# Substitutions in a minibinder against a DUF3303 protein

The target is a DUF3303 domain-containing protein from the marine cyanobacterium Prochlorococcus. The sequence used here may represent a single domain of it.

Target sequence: MAYYHVHGLIPDGISQSEGYKMFEQYIASGAPMDNFDGFELVSRFHAPETGEVFVTFKAENHLAISQHFGVWRAKFGLDWNITAVLNDDEVIQRNKQVANAVEAMG

The binder is a helical miniprotein of 93 residues.

Starting sequence: NRRATRAFFLDLLGSLGLSERNAREFYRELKRKMGDELVADMYETYAAARSPAAKRQVLSHIADSLPWQLRQFIRRHGVRGGAERLARLAALR

A model of the two together, with the target as the first chain:
Amino acid sequence: MAYYHVHGLIPDGISQSEGYKMFEQYIASGAPMDNFDGFELVSRFHAPETGEVFVTFKAENHLAISQHFGVWRAKFGLDWNITAVLNDDEVIQRNKQVANAVEAMG
Amino acid sequence: NRRATRAFFLDLLGSLGLSERNAREFYRELKRKMGDELVADMYETYAAARSPAAKRQVLSHIADSLPWQLRQFIRRHGVRGGAERLARLAALR
């Protein structure tokens, strides 16, 4: 699985209040879509004044990502921007691999 | 493979009304933001689907995964029905 960061936006209005009521119920149910085969939540933070959410997670494929976020889009108009990201160890290893490949060329 | 994935996305974006230039630009942005592996997975899942109904469901899931910037660009630069078609694909569940 790889790491991703989602910057999500729910438009202004009454739907934010209803969304957070549903989110409260979701958390109370044990948050079953936060961790499942192919998806692992790392962090989730909310900026309700602007209707934004920031989620870091690991996912195996796009269906797992859609399974986590899709209901919020369908019911509350959540849009999101997905960025592939690396943790510290991964970015250090990527940089070493790139440097080694450049030196091997010449 | 990368050529098949690229061809799939350029054809999809063209069917939504984007010019060849805009479709290539979108595809570069998609790969830059989501990473090559996730983008390839989208195509491979679509290609593996065995029926037209299953393929439409995969397209709906792909649409759910698009960054909002790419959606706004499709809406602004897509021709007749592009944004509506993308919304219909997302709603095919």

The target's site has a helical part, including His62, Leu63, Ser66 and Arg73, and a strand part, including Tyr4, His7 and the stretch from Asp79 to Ala84. The binder faces it with helices 2, 3 and 4.

All structures and outcomes here are computed predictions, plausible but untested by experiment. Each candidate makes one substitution in the reference, the best design so far, and is compared with it.

## Candidate 1: H77Y

Problem: Does H77Y, in binder helix 4, confer improved recognition of the target?

Solution: Yes, predicted recognition improves greatly. Neither histidine nor tyrosine makes a lasting target contact here, so the effect appears indirect. Elsewhere, binder Lys33 and Leu38 gain packing against target Thr83 and Ile82, respectively, and binder Ser65 gains a hydrogen bond to target Trp80, while some contacts with target His62 and Asn81 disappear. How tyrosine brings this about is unclear. H77Y is carried forward in the new reference.

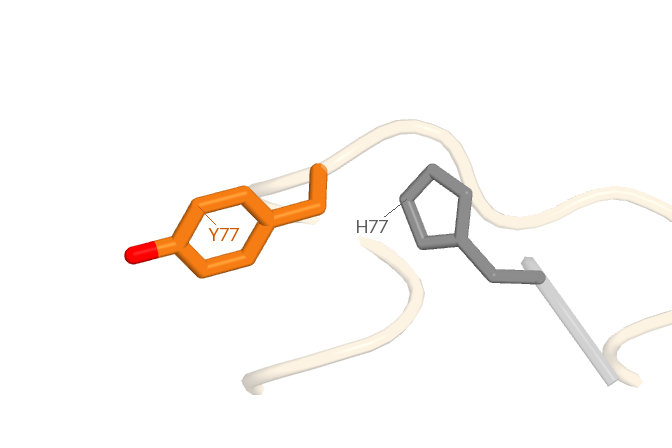
H77Y is shown with the old side chain in gray and the new in orange; target residues, blue in these close-ups, are too distant to appear here. Each close-up shows one of several predicted models, with close polar atoms joined by dashes; some don't hold up in repeat predictions, and the text doesn't count them.

## Candidate 2: D64N

Problem: Is the D64N variant, altered in helix 4, better, worse, or the same as the reference for binding the target?

Solution: Much worse, as modelled. Binder Asp64 forms a salt bridge with target Arg73 and rests against both it and Trp80. Asparagine, similar in size but neutral, hydrogen-bonds to Arg73 but loses the salt bridge and the Trp80 contact. The negative charge seems to supply something that hydrogen bonds cannot replace.

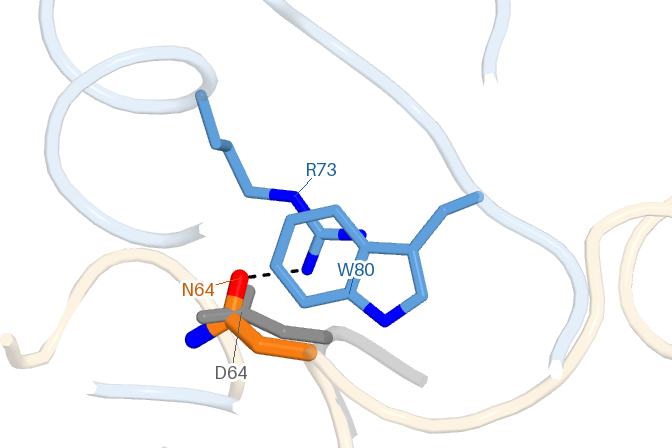
D64N is shown beside target Arg73 and Trp80.

## Candidate 3: T45R

Problem: Is T45R, in helix 3, an improvement over the reference for binding the target?

Solution: No, it is predicted to be a large step backward. Binder Thr45 sits against target Leu63, whereas the arginine variant cannot be placed reliably on the target. A long, charged side chain probably suits this nonpolar neighbor less well than compact threonine does.

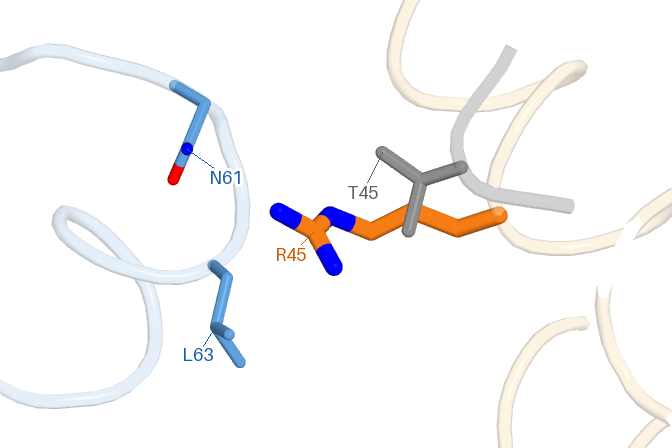
T45R is shown with target Asn61 and Leu63.

## Candidate 4: M34G

Problem: Should M34G, in helix 2, be considered a gain-of-binding variant?

Solution: No, it shows a large loss of predicted binding. Binder Met34 makes a hydrophobic contact with target Ile82, and with glycine no dependable bound arrangement emerges. Removing the side chain presumably removes that packing, and glycine's flexibility may also unsettle the helix.

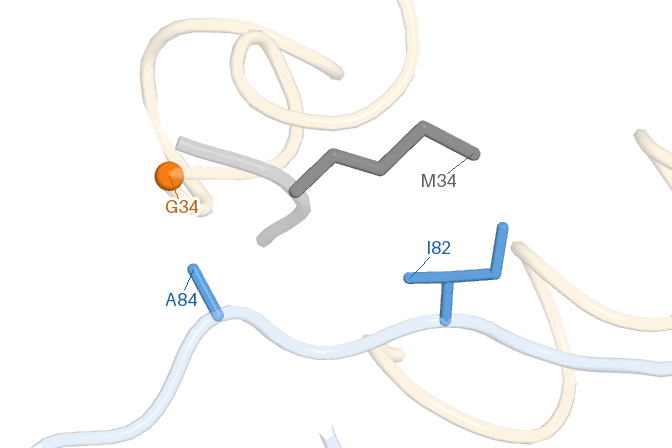
M34G is overlaid on the reference's pose, near target Ile82 and Ala84.

## Candidate 5: W68Y

Problem: How would binding to the target shift if the binder took on W68Y in helix 4?

Solution: It is expected to weaken sharply. Binder Trp68 spans target His7, Gly8 and Leu9 on one strand and Asp79, Trp80 and Asn81 on another. The tyrosine variant's position on the target is uncertain. Although still aromatic, its smaller ring probably cannot cover the same surface.

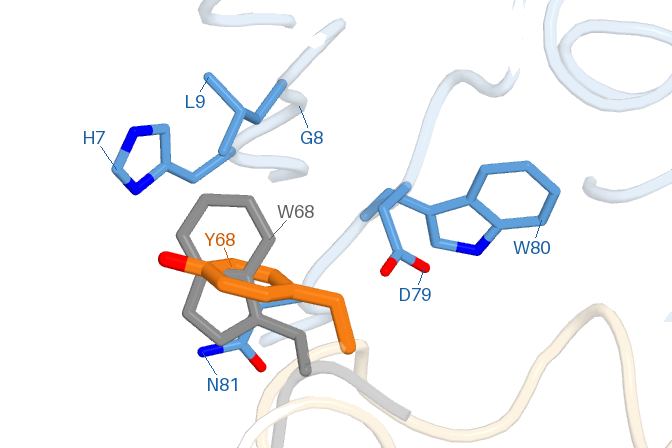
W68Y is shown with target His7 to Leu9 and Asp79 to Asn81.

## Candidate 6: R71I

Problem: With R71I in helix 4, is binding to the target tightened or loosened?

Solution: Loosened considerably, according to the prediction. Binder Arg71 forms a salt bridge with target Asp79, while the shorter, uncharged isoleucine only grazes target Arg73. Binder Lys33 also loses its contacts with target Thr83. The missing charge pair is a likely cause of the decline.

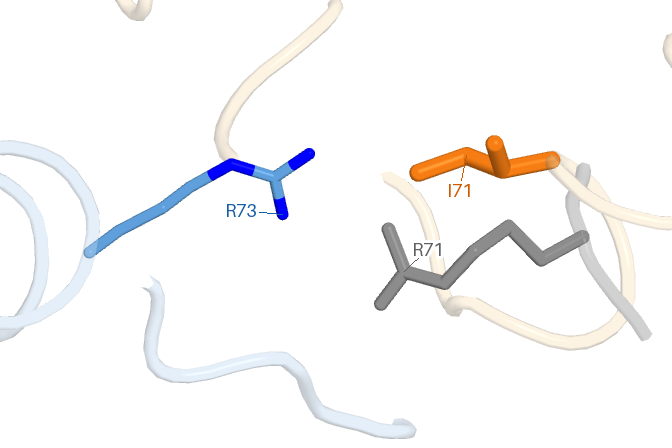
R71I is shown near target Arg73, with the old binder overlaid on the new pose.

## Candidate 7: K33R

Problem: Does K33R, in helix 2, confer improved recognition of the target?

Solution: No, computed recognition worsens greatly. Binder Lys33 lies against target Thr83, hydrogen-bonds to it, and pairs backbone to backbone with target Ala84. Arginine keeps the charge and all these contacts, and adds packing with target Ile82. Binder Ser65 does lose its hydrogen bond to target Trp80, but other bonds form, so the contacts do not readily explain the result.

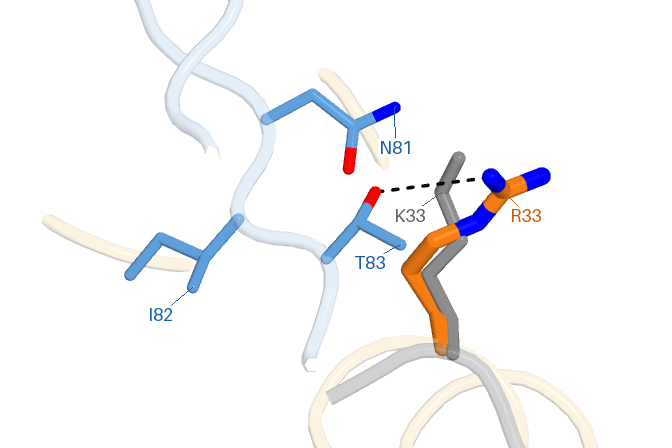
K33R is shown alongside target Asn81, Ile82 and Thr83.

## Candidate 8: H61D

Problem: Is the H61D variant, altered in helix 4, better, worse, or the same as the reference for binding the target?

Solution: Far worse in the prediction. Binder His61 lies against target Leu63 and Ser66. Aspartate gives up this packing and only brushes target His62. A small, charged group that prefers water is probably a poor replacement for a ring beside leucine.

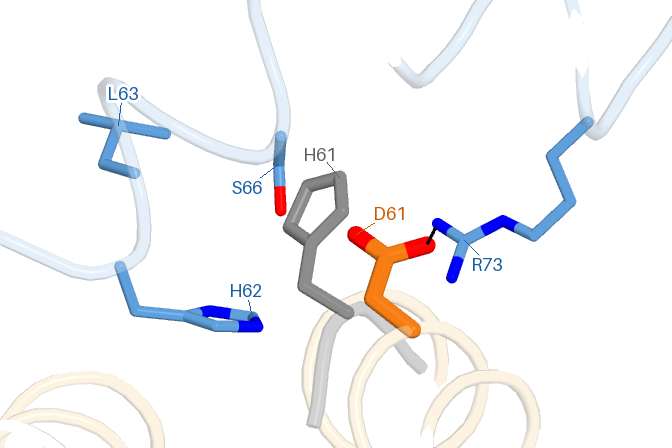
H61D is shown with target His62, Leu63, Ser66 and Arg73.

## Candidate 9: N1S

Problem: Is N1S, at the binder's amino terminus, an improvement over the reference for binding the target?

Solution: Yes, it is a predicted improvement. Neither asparagine nor serine consistently touches the target from this loop position. Binder Ser65 gains packing against target His62, although the contacts do not reveal how the terminus influences it. N1S joins H77Y in the reference.

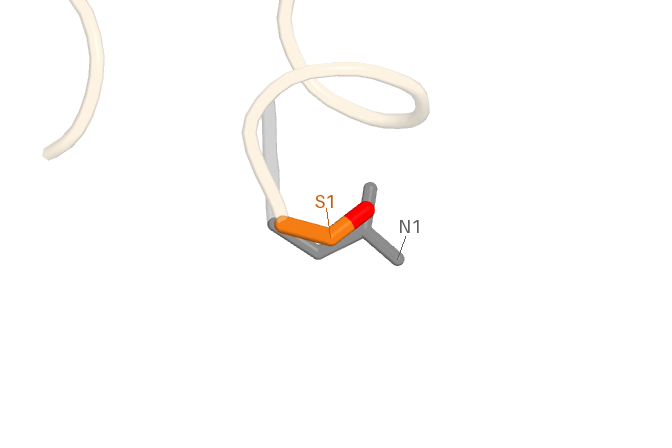
N1S is shown with no target residue near enough to draw.

## Candidate 10: M34V

Problem: Should M34V, in helix 2, be considered a gain-of-binding variant?

Solution: No, modelled binding falls steeply. Valine still meets target Ile82, as methionine does, but other contacts rearrange: binder Leu38 loses target Asn61, and binder Ser65 loses target His62. Being hydrophobic is apparently not enough. Valine's shorter, branched shape, which is also less favorable in helices, may change how the binder sits.

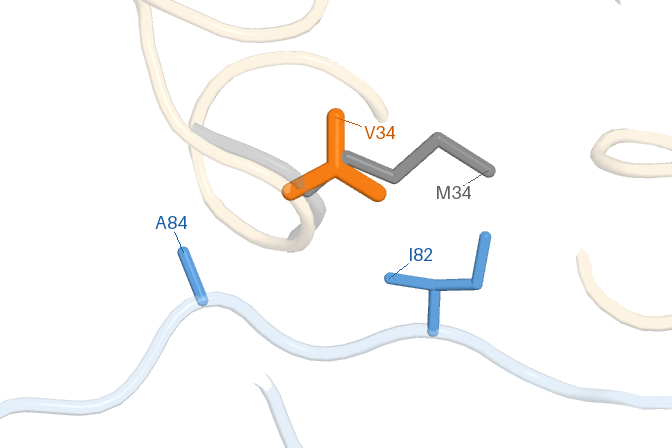
M34V is shown beside target Ile82 and Ala84.

## Candidate 11: E37I

Problem: How would binding to the target shift if the binder took on E37I in helix 3?

Solution: It is predicted to weaken greatly. Binder Glu37 has only a glancing contact with target Ala2, and isoleucine an equally faint one with target Tyr4, so local contacts explain little. The cost may be indirect, since binder His61, Asp64 and Ser65 lose interactions with target Ser66, Trp80 and His62, respectively.

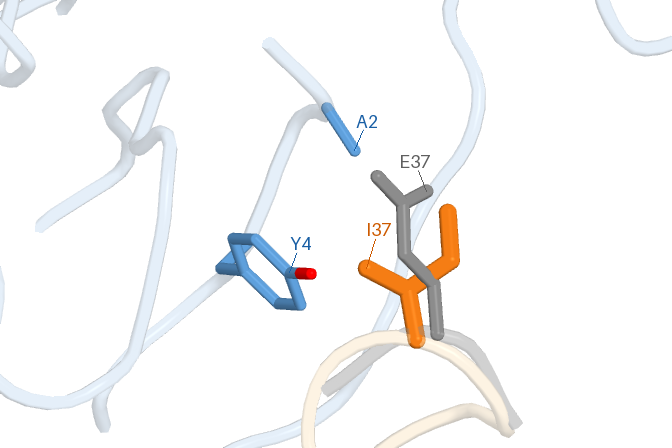
E37I is shown with target Ala2 and Tyr4.

## Candidate 12: M34A

Problem: With M34A in helix 2, is binding to the target tightened or loosened?

Solution: Much loosened, as computed. Where binder Met34 packs against target Ile82, alanine merely skims it and the nearby Tyr4 and Ala84. Alanine favors helices, so lost reach looks like a better shared explanation for glycine, valine and alanine than helix stability alone.

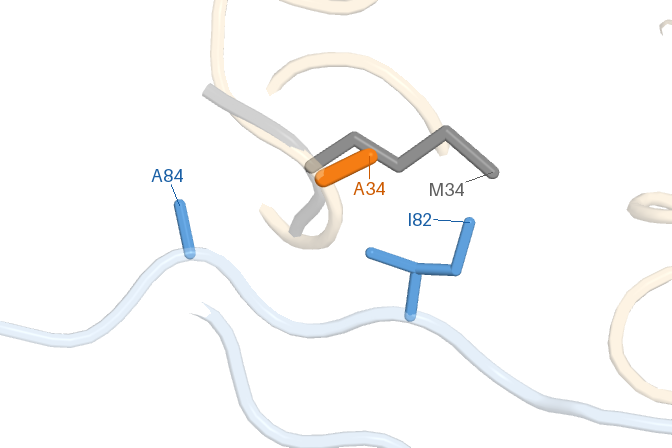
M34A is shown next to target Ile82 and Ala84.

## Candidate 13: S65D

Problem: Does S65D, in helix 4, confer improved recognition of the target?

Solution: No, predicted recognition is far poorer. Binder Ser65 nestles against target His62 and hydrogen-bonds to both it and Trp80. The aspartate variant yields no trustworthy complex. Its larger, charged side chain may crowd this spot, and it cannot donate a hydrogen bond as serine's hydroxyl can.

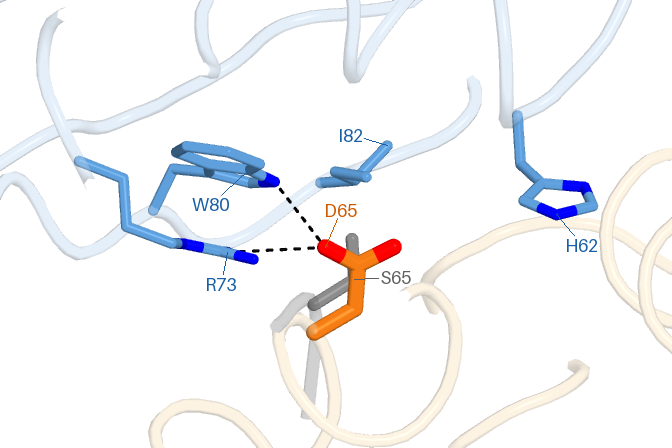
S65D is shown among target His62, Arg73, Trp80 and Ile82.

## Candidate 14: M34F

Problem: Is the M34F variant, altered in helix 2, better, worse, or the same as the reference for binding the target?

Solution: It is predicted to be much worse. Binder Met34 reaches target Ile82, but phenylalanine leaves the binder without a reliable placement. Its rigid ring may be too bulky. Since the smaller replacements also fare poorly, the position seems to favor methionine's combination of length and flexibility.

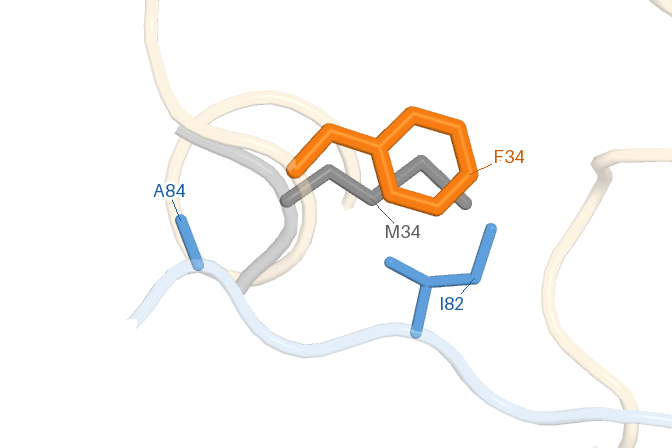
M34F is shown with target Ile82 and Ala84.

## Candidate 15: K33L

Problem: Is K33L, in helix 2, an improvement over the reference for binding the target?

Solution: No, it is a major setback in modelled binding. Binder Lys33 engages target Thr83 and Ala84, whereas the leucine variant's docking is too uncertain to describe. Leucine has the same backbone groups to offer Ala84, which suggests that lysine's slender shape or charged tip matters too.

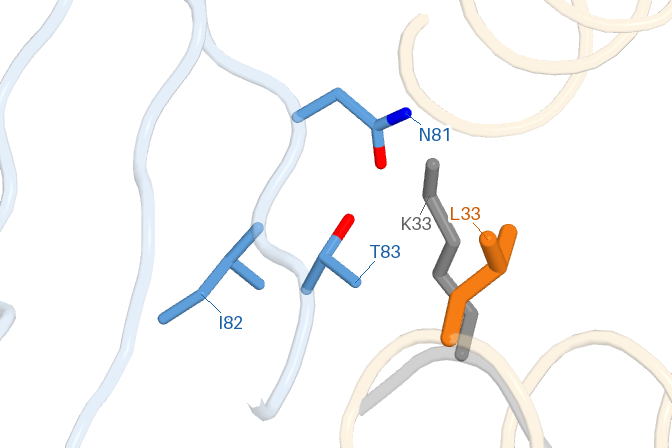
K33L is shown beside target Asn81, Ile82 and Thr83.

## Candidate 16: R93Q

Problem: Should R93Q, at the binder's carboxyl terminus, be considered a gain-of-binding variant?

Solution: No, it is expected to lose binding by a wide margin. Binder Arg93 lies near target Arg73, another positive charge, while glutamine makes no persistent contact. Removing that repulsion might seem helpful, so local chemistry does not explain the result. Among other shifts, binder Leu38 loses target Ile82 and binder Ser65 loses target His62, which may contribute.

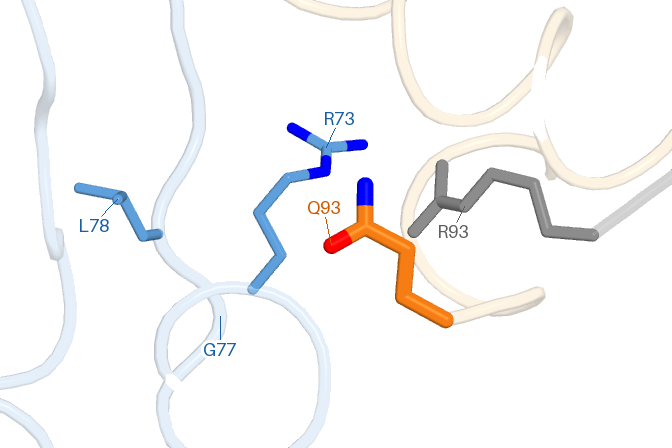
R93Q is shown near target Arg73, Gly77 and Leu78, with the old binder overlaid on the new pose.

## Candidate 17: K33E

Problem: How would binding to the target shift if the binder took on K33E in helix 2?

Solution: Predicted binding weakens severely. Binder Lys33 holds target Thr83 and Ala84, and reversing its charge leaves no well-defined bound position. Taken with arginine and leucine, this suggests a preference for lysine itself, since positive charge alone does not suffice.

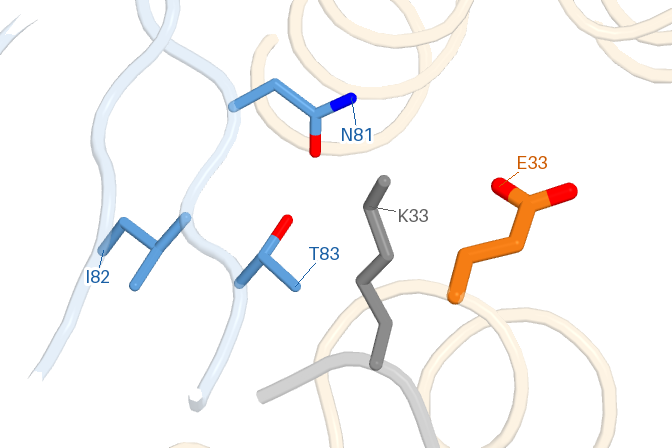
K33E is overlaid on the reference's pose, near target Asn81, Ile82 and Thr83.

## The final design

The best design is candidate 9, which carries N1S and H77Y. Its predicted binding is far better than that of the starting design, and its interface is modelled with confidence.

Final sequence: SRRATRAFFLDLLGSLGLSERNAREFYRELKRKMGDELVADMYETYAAARSPAAKRQVLSHIADSLPWQLRQFIRRYGVRGGAERLARLAALR

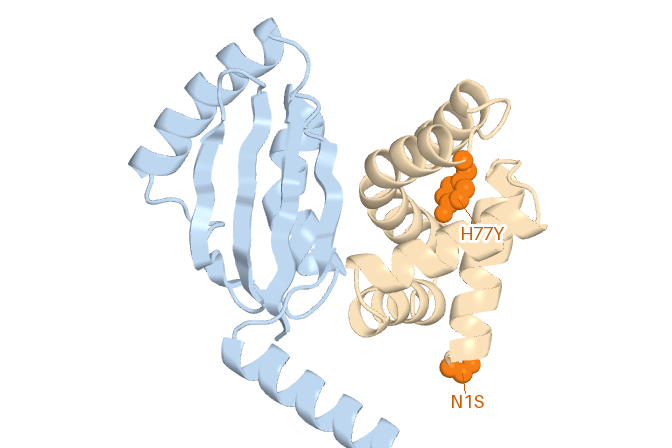
The final complex is shown with the target in pale blue, the binder in pale orange, and the N1S and H77Y side chains as orange spheres.

## What this target wants from a binder

Along the target's strands, the predictions favor a broad tryptophan at binder position 68, covering His7 to Leu9 and Asp79 to Asn81. They also favor lysine at 33 beside target Thr83 and Ala84, and flexible methionine at 34 against target Ile82.

Toward the target's helix, they favor compact threonine at 45 and a histidine ring at 61, both against target Leu63, and a small hydroxyl at 65 for target His62 and Trp80. Binder Leu38, Asp41 and Met42 also contact target His62, though no candidate tests them. Complementary charges complete the interface, with binder Asp64 facing target Arg73 and binder Arg71 facing target Asp79.

Outside the main contacts, the predictions favor adopting Tyr77 and Ser1 in the binder and retaining Glu37 and Arg93. They argue against neutralizing the salt bridges, placing arginine at 45 or aspartate at 61 or 65, and shrinking or enlarging binder Met34. Even the conservative exchanges K33R, D64N and W68Y carry a large predicted cost.